The starting design was a 94-residue minibinder made of two helices joined by a short loop. It lay against the C-terminal part of its target, the ATP synthase delta subunit from Eubacteriales. All structures and binding effects described here were computed, not measured in a laboratory.

Target sequence: MVELVSKTYASALFEVANENNQLDQLREELTFVLEMFEKHPEFYRFYITPQISKEEKKQVLQELFKSHLSIEVLNFLKIILDKRRTHDLKRIVNKYVQFVNDHNNIVEGIITTVIPLENKNKEHLENKLSNMTGKKIQLKNEIDPSIIGGILVRIGDKVIDGTIQSRLNELQKDLAQIIV

Starting design: SRRRLRRRRDDEGDEEEDEELREELLEEAEEFYRDWLEEIYEELREAFLELGFDEEEFEEYWEGLERILLQAFEAMVDIFFGIRDARLRRRRRR

A model of the two together, with the target as the first chain:
């Protein structure tokens, strides 16, 4: 139900963007919008609150984003306001990004480490994975000191857990069963 | 061993039986650890090679992991036998 709504809006935007040769451009712009909402949670709350008129929200969106967004994305944000789908915005954008990546043969992944990977090391791993898979692999590095060491890799449906924490947990559980 | 608990032994016999069981559990833990290490080595090696790491890169990672796991195994064995021993002392006081 919520996924059907997200697919409908994202598919409509994808069709327009594809027709205009703007697939990548609109993906970058929508990603920027989500980043701005994450960086400024008060602005996201403004976008979703029912206590401010749609007309006032549209005016603020215009002023804030007019120099950063194409008219297609700006109008799309206003349509979402008109249809009362503001709570679905992140899901809609993520679905659009997925459609664009599928069209471009791109697979996104997450690599979790204790300390940040240097950009050149991340790019090296991305290139190795891309050569092996025949797809363009893009990795986001997430930091989680609780893994203690090693790496956790999630690419599509595939999970490879080479973390020290996971192996310590396995060892502790199984040894306790044997001894205690 | 559950059926053997139906017969009580003097303190000297209880200590010998406890030591024999403790040694059996330690051997079982060590066998488990050895077999488990072999299993996770092969699983992680295959996964790392599939991700595009070469053999040398994997072995460097493995050396670090194996060293940590051995230290953890030794500490866990000591801790878990300590817990087990405390539980056995409580049961005997009754």
């Amino acid at each position: 139900m919520v996924e059907l709504v997200s697919k409908t809006y994202a598919s409509a935007l994808f069709e327009v963007a594809n027709e205009n040769n703007q697939l990548d451009q609109l993906r970058e712009e929508l990603t920027f919008v989500l980043e701005m909402f994450e960086k400024h949670p008060e602005f996201y709350r403004f976008y979703i609150t029912p206590q401010i008129s749609k007309e006032e929200k549209k005016q603020v969106l215009q002023e804030l984003f007019k120099s950063h967004l194409s008219i297609e994305v700006l109008n799309f944000l206003k349509i979402i306001l008109d249809k009362r789908r503001t709570h679905d915005l992140k899901r809609i954008v993520n679905k659009y990004v997925q459609f664009v990546n599928d069209h471009n043969n791109i697979v996104e992944g997450i690599i979790t480490t204790v300390i940040p990977l240097e950009n050149k090391n991340k790019e090296h791993l991305e290139n190795k994975l891309s050569n092996m898979t025949g797809k363009k692999i893009q990795l986001k590095n997430e930091i989680d000191p609780s893994i203690i060491g090693g790496i956790l890799v999630r690419i599509g449906d595939k999970v490879i857990d080479g973390t020290i924490q996971s192996r310590l947990n396995e060892l502790q559980k199984d040894l306790a069963q044997i001894i205690v | 061993s559950r059926r053997r608990l139906r017969r009580r032994r003097d303190d000297e016999g209880d200590e010998e039986e406890d030591e024999e069981l403790r040694e059996e559990l330690l051997e079982e833990a060590e066998e488990f650890y050895r077999d488990w290490l072999e299993e996770i080595y092969e699983e992680l090696r295959e996964a790392f090679l599939e991700l595009g790491f070469d053999e040398e890169e994997f072995e460097e990672y493995w050396e670090g992991l194996e060293r940590i796991l051995l230290q953890a195994f030794e500490a866990m064995v000591d801790i878990f036998f300590g817990i087990r021993d405390a539980r056995l002392r409580r049961r005997r006081r009754r």

The binder's Phe32, Tyr33, Trp36, Phe73, Met76 and Phe80 gathered around the target's last helix, including its Leu171, Leu175, Ile178 and Ile179. Near the loop, binder residues Leu51 and Phe53 met a second hydrophobic patch around the target's Leu125 and Ile151.

Each step was compared with the reference, the best design up to that point. All mutations were in the binder, and residues numbered above 100 belong to the target.

## Step 1: Positions 50 and 84

Changing Glu50 to Gln and Arg84 to Thr was predicted to destabilize the complex severely. Glu50, on the first helix, had formed a salt bridge with the target's Lys158, and Arg84, on the second, had rested against Ile179. The variant had no reliable pose. Losing the charge or the long side chain may have mattered, but the two cannot be separated.

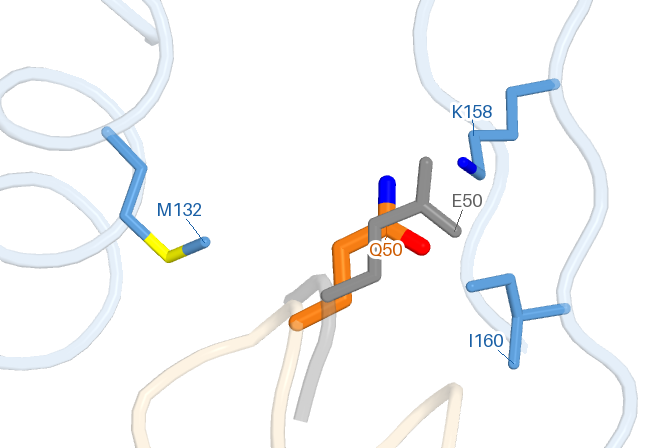
Glu50 to Gln, laid onto the earlier pose near Lys158, with the old side chain gray, the new one orange and target residues blue. Throughout, dashed lines are the polar contacts of just the one model drawn; a bond that most other predictions lack is treated as absent in the text.

## Step 2: Positions 33 and 69

With Tyr33 to Trp and Leu69 to Trp, the design was predicted to bind far worse. Tyr33 had touched the target's Leu171, and Leu69 its Arg167. No convincing complex emerged, perhaps because the two bulky rings crowded the interface.

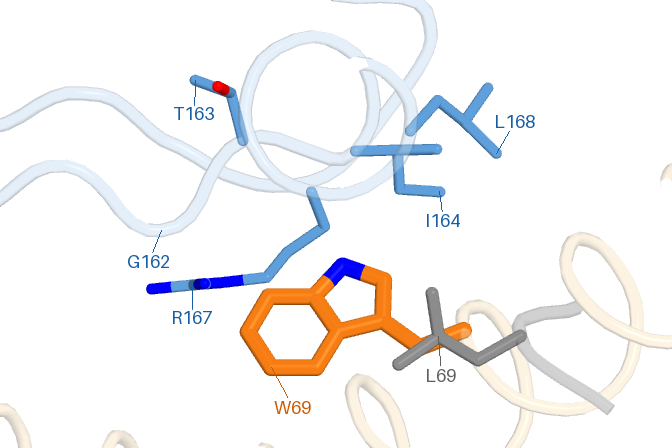
Leu69 to Trp, near target residues Ile164, Arg167 and Leu168.

## Step 3: Position 53

Phe53 to Tyr was computed to be favorable and became the reference. This loop residue had leaned on the target's Leu125 and Ile151. Tyrosine, which adds a hydroxyl, instead lay against Asn121 and hydrogen-bonded to it, suggesting that a ring with a polar tip suits this spot.

The pose shifted too. The binder's Phe32 reached Leu171, Trp36 reached Leu168, and Glu39 formed a salt bridge with Arg167. Gone were Trp36's hydrogen bond to Glu170, Leu44's contact with Arg167 and Glu50's salt bridge with Lys158.

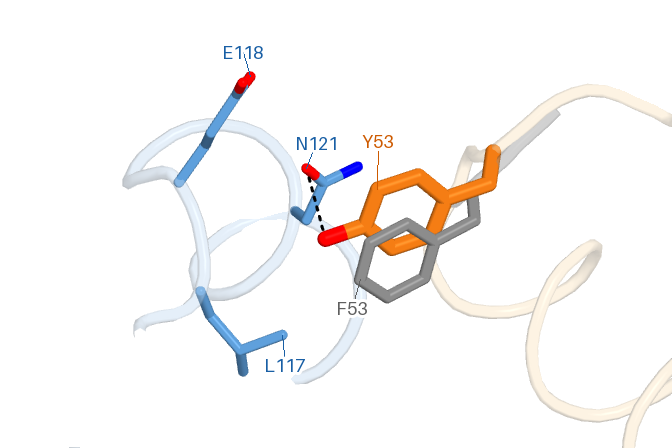
Phe53 to Tyr near target Leu117, Glu118 and Asn121, with the old binder laid onto the new pose.

## Step 4: Position 32

Phe32 to Tyr left predicted binding about the same, so it was not kept. The ring still covered the target's Leu171, Asp174 and Ile178 and added a hydrogen bond to Asp174. A bond that merely replaces one with water often gains little, which may be what happened here.

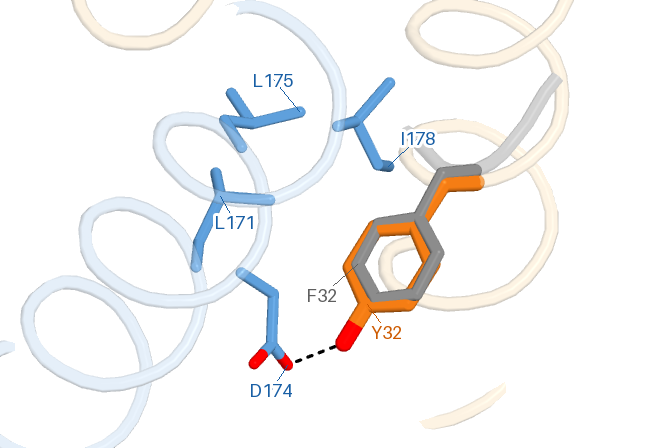
Phe32 to Tyr, beside target Leu171, Asp174 and Ile178.

## Step 5: Positions 40 and 50

Ile40 to Trp with Glu50 to Arg was computed to be highly unfavorable. Ile40 had sat against the target's Arg167, while Glu50's backbone bonded to His124. The variant could not be placed with confidence, and either the added bulk or the reversed charge could have been responsible.

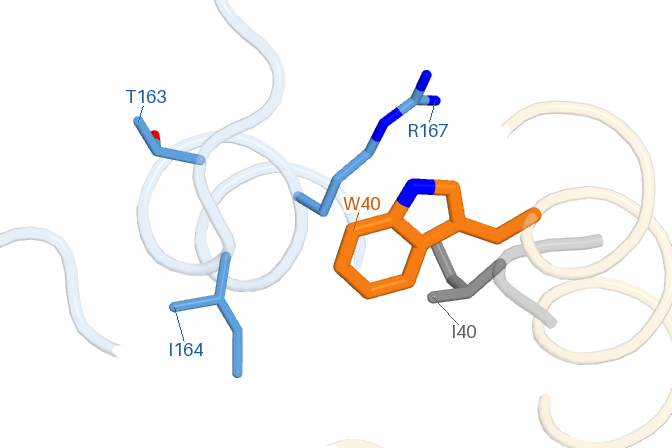
Ile40 to Trp, near target Ile164 and Arg167.

## Step 6: Position 76

Met76 to Ser was predicted to bind much worse. From the second helix, methionine had spread across the target's Leu168, Leu171, Gln172 and Leu175. Serine offered only a hydrogen bond to Gln172, and the binder's Leu69 lost touch with Leu168. A small polar group apparently could not replace a long, flexible side chain among these leucines.

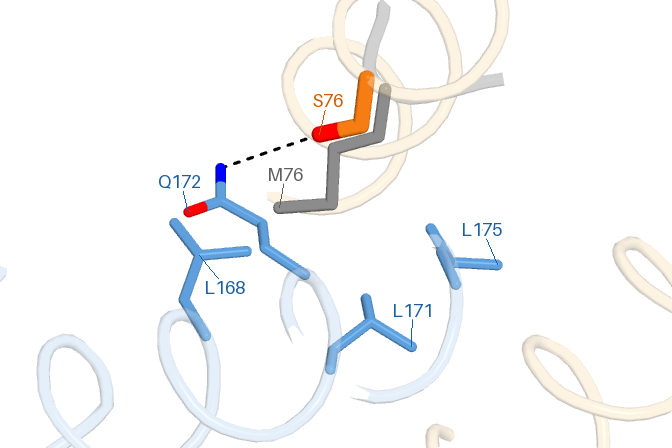
Met76 to Ser, among target Leu168, Leu171, Gln172 and Leu175.

## Step 7: Positions 36 and 61

Together, Trp36 to Phe and Tyr61 to His were predicted to destabilize the complex greatly. Phenylalanine kept tryptophan's target partners, Arg167, Leu168 and Leu171, though with a smaller ring. Tyr61 had hydrogen-bonded to the backbone of Gly150, whereas histidine made no lasting contact. The binder's Phe32 also slipped off Leu171, while Ile40 picked up Ile164.

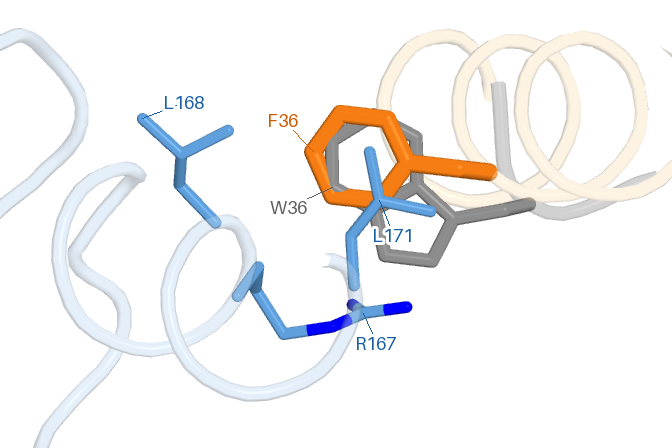
Trp36 to Phe, against target Arg167, Leu168 and Leu171.

## Step 8: Positions 25 and 77

The variant carrying Leu25 to Ile and Val77 to Pro was predicted to bind far worse. Both original residues had only grazed the target near Ile179, yet no dependable pose remained. Proline interrupts a helix's backbone hydrogen bonds, so damage to the second helix is a plausible, untested cause.

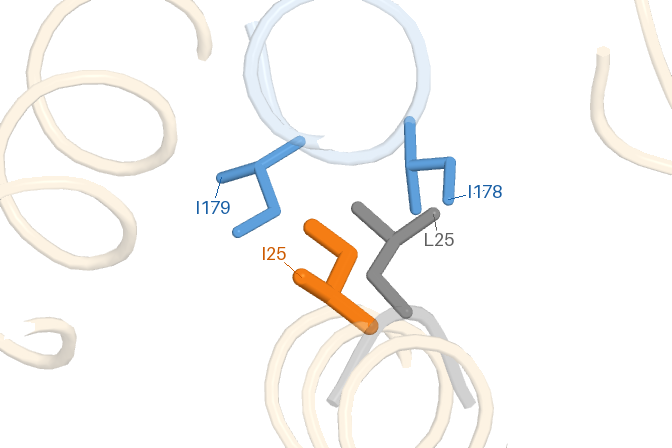
Leu25 to Ile, laid onto the earlier pose near target Ile178 and Ile179.

## Step 9: Position 29

Ala29 to Asp was computed to be strongly unfavorable. Alanine, on the first helix, had just brushed the target's Leu175, Ile178 and Ile179, and with aspartate the pose became uncertain. This greasy corner probably had little room for a larger side chain and nothing to offset a charge.

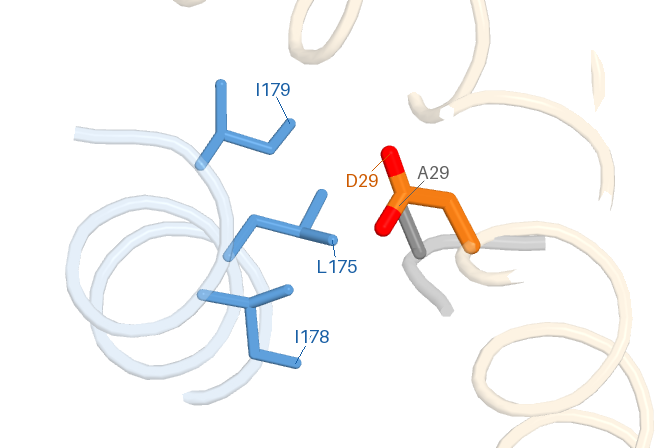
Ala29 to Asp, facing target Leu175, Ile178 and Ile179.

## Step 10: Positions 36 and 87

Combining Trp36 to His with Arg87 to Tyr was predicted to destabilize the complex sharply, leaving no trustworthy pose. Trp36 had covered the target's Arg167, Leu168 and Leu171, and Arg87 had touched the terminal Val180. As in step 7, shrinking the ring at 36 may have hurt, but it was not tested alone.

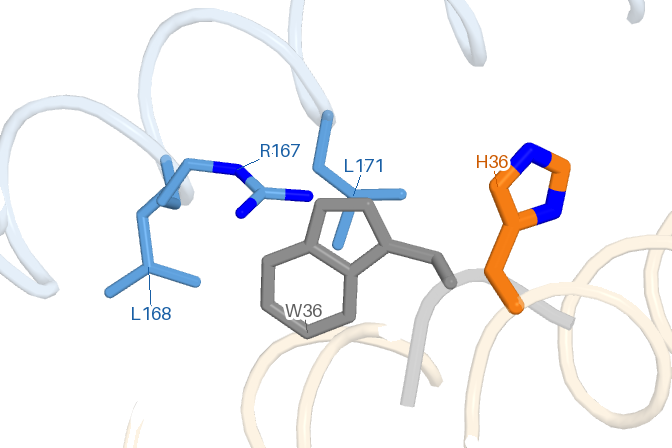
Trp36 to His, laid onto the earlier pose beside target Arg167, Leu168 and Leu171.

## Step 11: Positions 77 and 81

Val77 to Leu and Phe81 to Met made no real difference to predicted binding, and the reference stayed. Leucine skimmed the target's Ile179 as valine had, and methionine took over phenylalanine's contact with it. This edge seemed to accept different hydrophobic shapes.

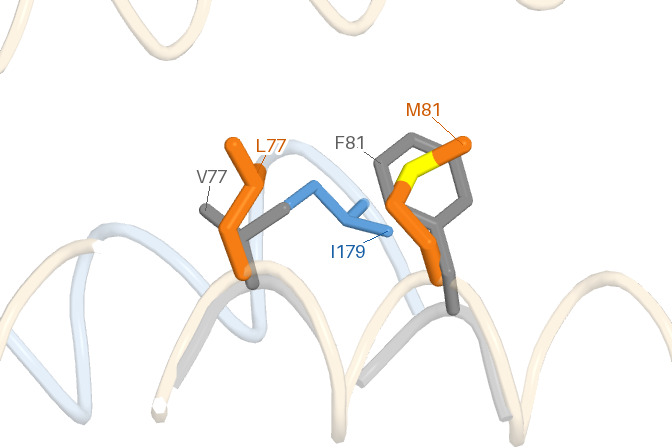
Val77 to Leu and Phe81 to Met, around target Ile179.

## Step 12: Positions 39 and 40

With Glu39 to Tyr and Ile40 to Leu, the design was predicted to bind much worse. Both original residues had engaged the target's Arg167, one by a salt bridge and the other by packing. The variant found no clear placement, possibly owing to the lost charge, the altered branching or both.

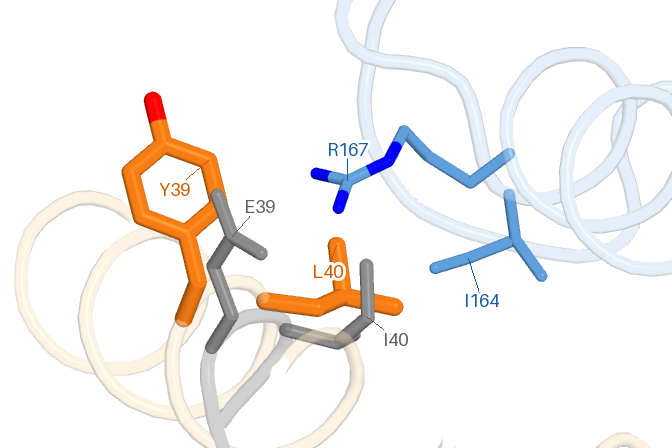
Glu39 to Tyr and Ile40 to Leu, laid onto the earlier pose near target Ile164 and Arg167.

## Step 13: Positions 29 and 40

Ala29 to Lys plus Ile40 to Tyr was computed to be very unfavorable, with no credible pose. The pair put a charge where alanine had bordered the target's Ile178 and Ile179, and a ring where isoleucine had met Arg167. Lysine may have shared aspartate's problem from step 9, though tyrosine could also have contributed.

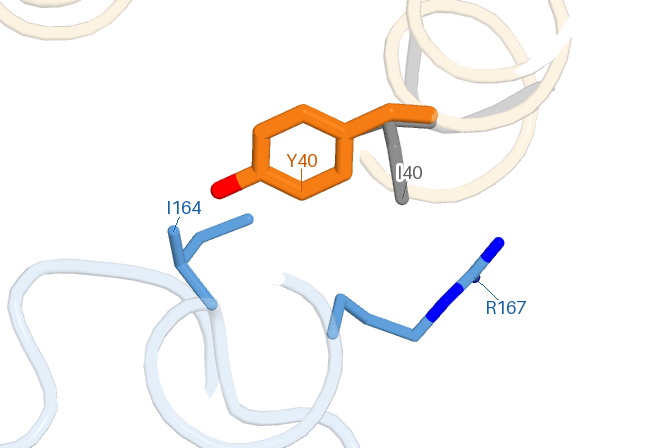
Ile40 to Tyr, laid onto the earlier pose near target Ile164 and Arg167.

## Step 14: Positions 39 and 43

Mutating Glu39 to Ile and Glu43 to Met was predicted to destabilize the complex substantially. The glutamates, one helical turn apart, had both formed salt bridges with the target's Arg167. Methionine still lay against it, but isoleucine made no consistent contact. The arginine likely needed an acidic partner.

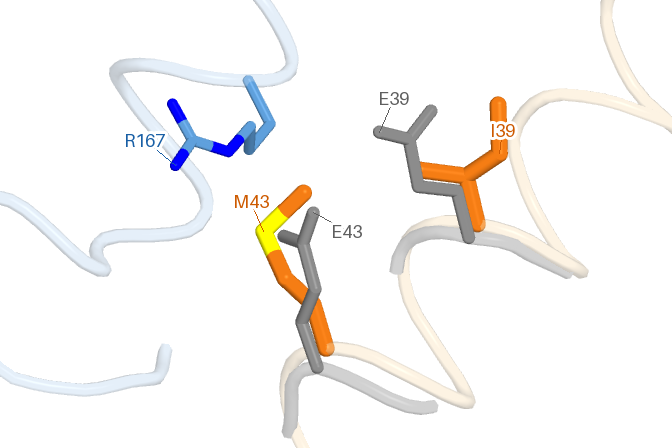
Glu39 to Ile and Glu43 to Met, beside target Arg167.

## Step 15: Position 61

Tyr61 to His, this time alone, was predicted to bind worse. The shorter side chain again lost the hydrogen bond to the target's Gly150 backbone. The penalty was milder than in step 7, suggesting that Trp36 to Phe had added a cost of its own there.

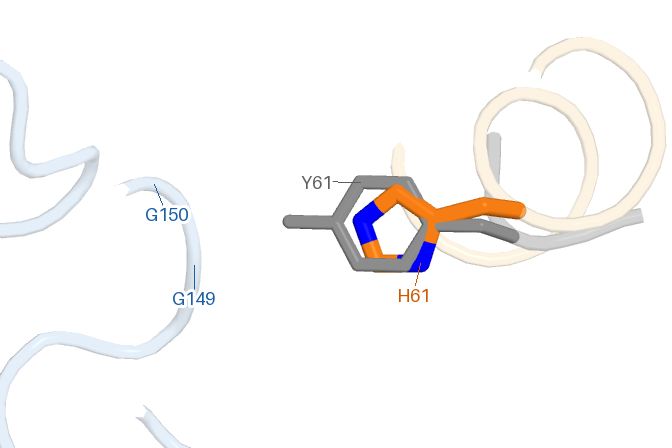
Tyr61 to His, near target Gly149 and Gly150.

## Step 16: Position 80

Phe80 to Leu was computed to be roughly neutral and was not adopted. Leucine gave up the target's Gln172 but held Leu175, Ala176, Ile179 and Val180, while the binder's Ala72 gained Leu168. Hydrophobic cover seemed to matter more here than an aromatic ring.

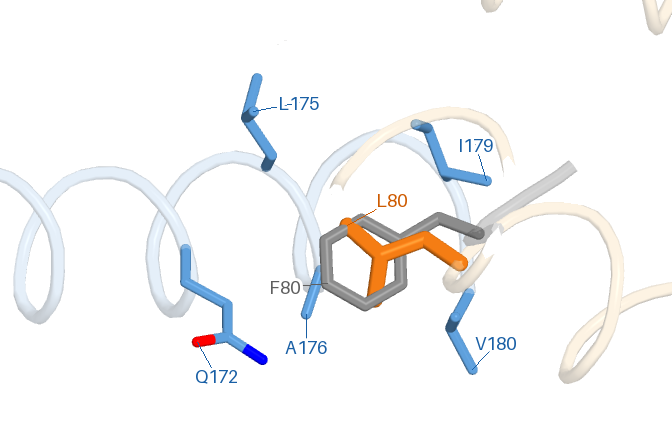
Phe80 to Leu, near target Gln172, Leu175, Ala176, Ile179 and Val180.

## Step 17: Positions 47 and 68

Ala47 to Gln with Ile68 to Tyr was predicted to stabilize the complex, and both were carried forward. Alanine had made no steady contact in the reference. Glutamine reached the target's Ile151 and Gly162 and hydrogen-bonded to their backbones, a role well suited to its amide. Tyr68 settled against Ile148, which isoleucine had scarcely reached. Either mutation could account for the gain.

Elsewhere, the binder's Trp36 bonded to the Arg167 backbone, Glu50 lay against Lys128 and Leu51 met Leu117. Tyr61 lost its bond to Gly150, so that bond was evidently not essential.

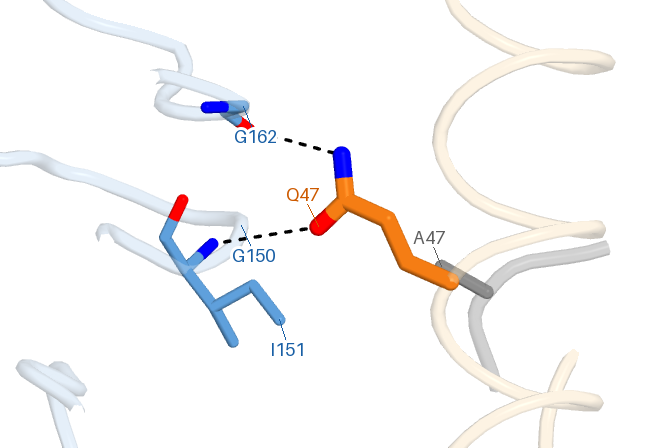
Ala47 to Gln, beside target Gly150, Ile151 and Gly162.

## Step 18: Positions 50 and 81

The pair Glu50 to Asp and Phe81 to Val was predicted to bind better and was kept. Aspartate preserved the salt bridge and packing with the target's Lys128, along with the backbone bond to His124. Valine touched Ile179 more lightly than phenylalanine had, and the binder's Leu51 gained Asn121. These modest changes do not clearly explain the improvement.

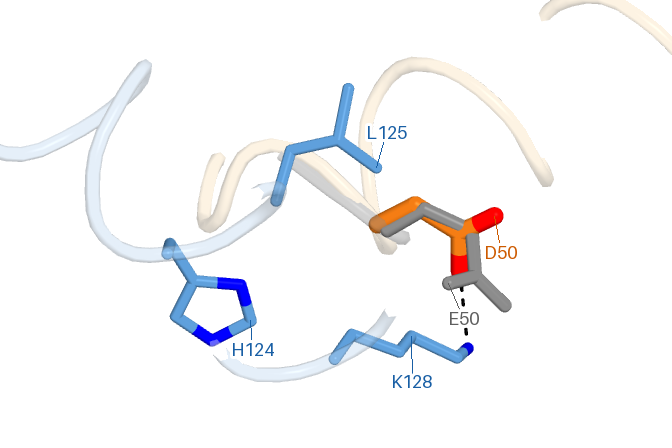
Glu50 to Asp, near target His124, Leu125 and Lys128.

## The final design

The best design carried Ala47 to Gln, Glu50 to Asp, Phe53 to Tyr, Ile68 to Tyr and Phe81 to Val. It was predicted to bind far better than the start, with a confidently modelled interface.

Final sequence: SRRRLRRRRDDEGDEEEDEELREELLEEAEEFYRDWLEEIYEELREQFLDLGYDEEEFEEYWEGLERYLLQAFEAMVDIFVGIRDARLRRRRRR

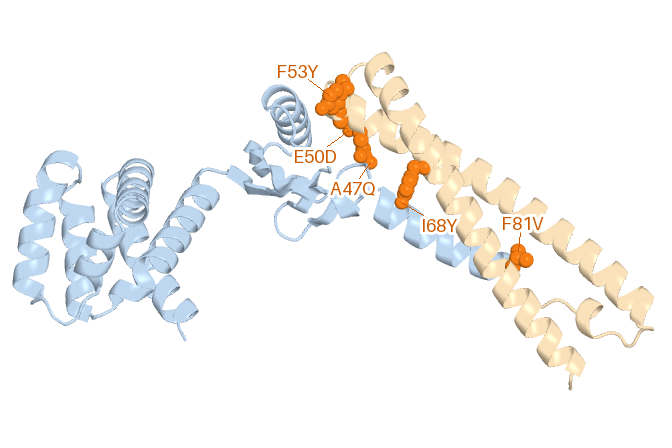
The final complex, with the target pale blue, the binder pale orange and side chains that differ from the start as orange spheres.

## What this target wants

The predictions favor hydrophobic cover along the target's last helix, from Leu168 to Val180. In the binder, that meant rings at 32, 33 and 73, tryptophan at 36, methionine at 76, phenylalanine or leucine at 80, and small alanine at 29. They also favor acids at 39 and 43 facing the target's Arg167, and an acid at 50 facing Lys128.

Around the binder's loop, the modelled gains came with side chains that both packed and hydrogen-bonded: Tyr53 at the target's Asn121, and Gln47 at the backbone of Ile151 and Gly162, the latter introduced alongside Tyr68 against Ile148.

The predictions argue against a charge at 29, a small polar residue at 76, histidine at 61 and removing both acids beside Arg167. Smaller rings at 36, replacements for Ile40 and proline in the second helix also looked risky, although each was tried only alongside another mutation.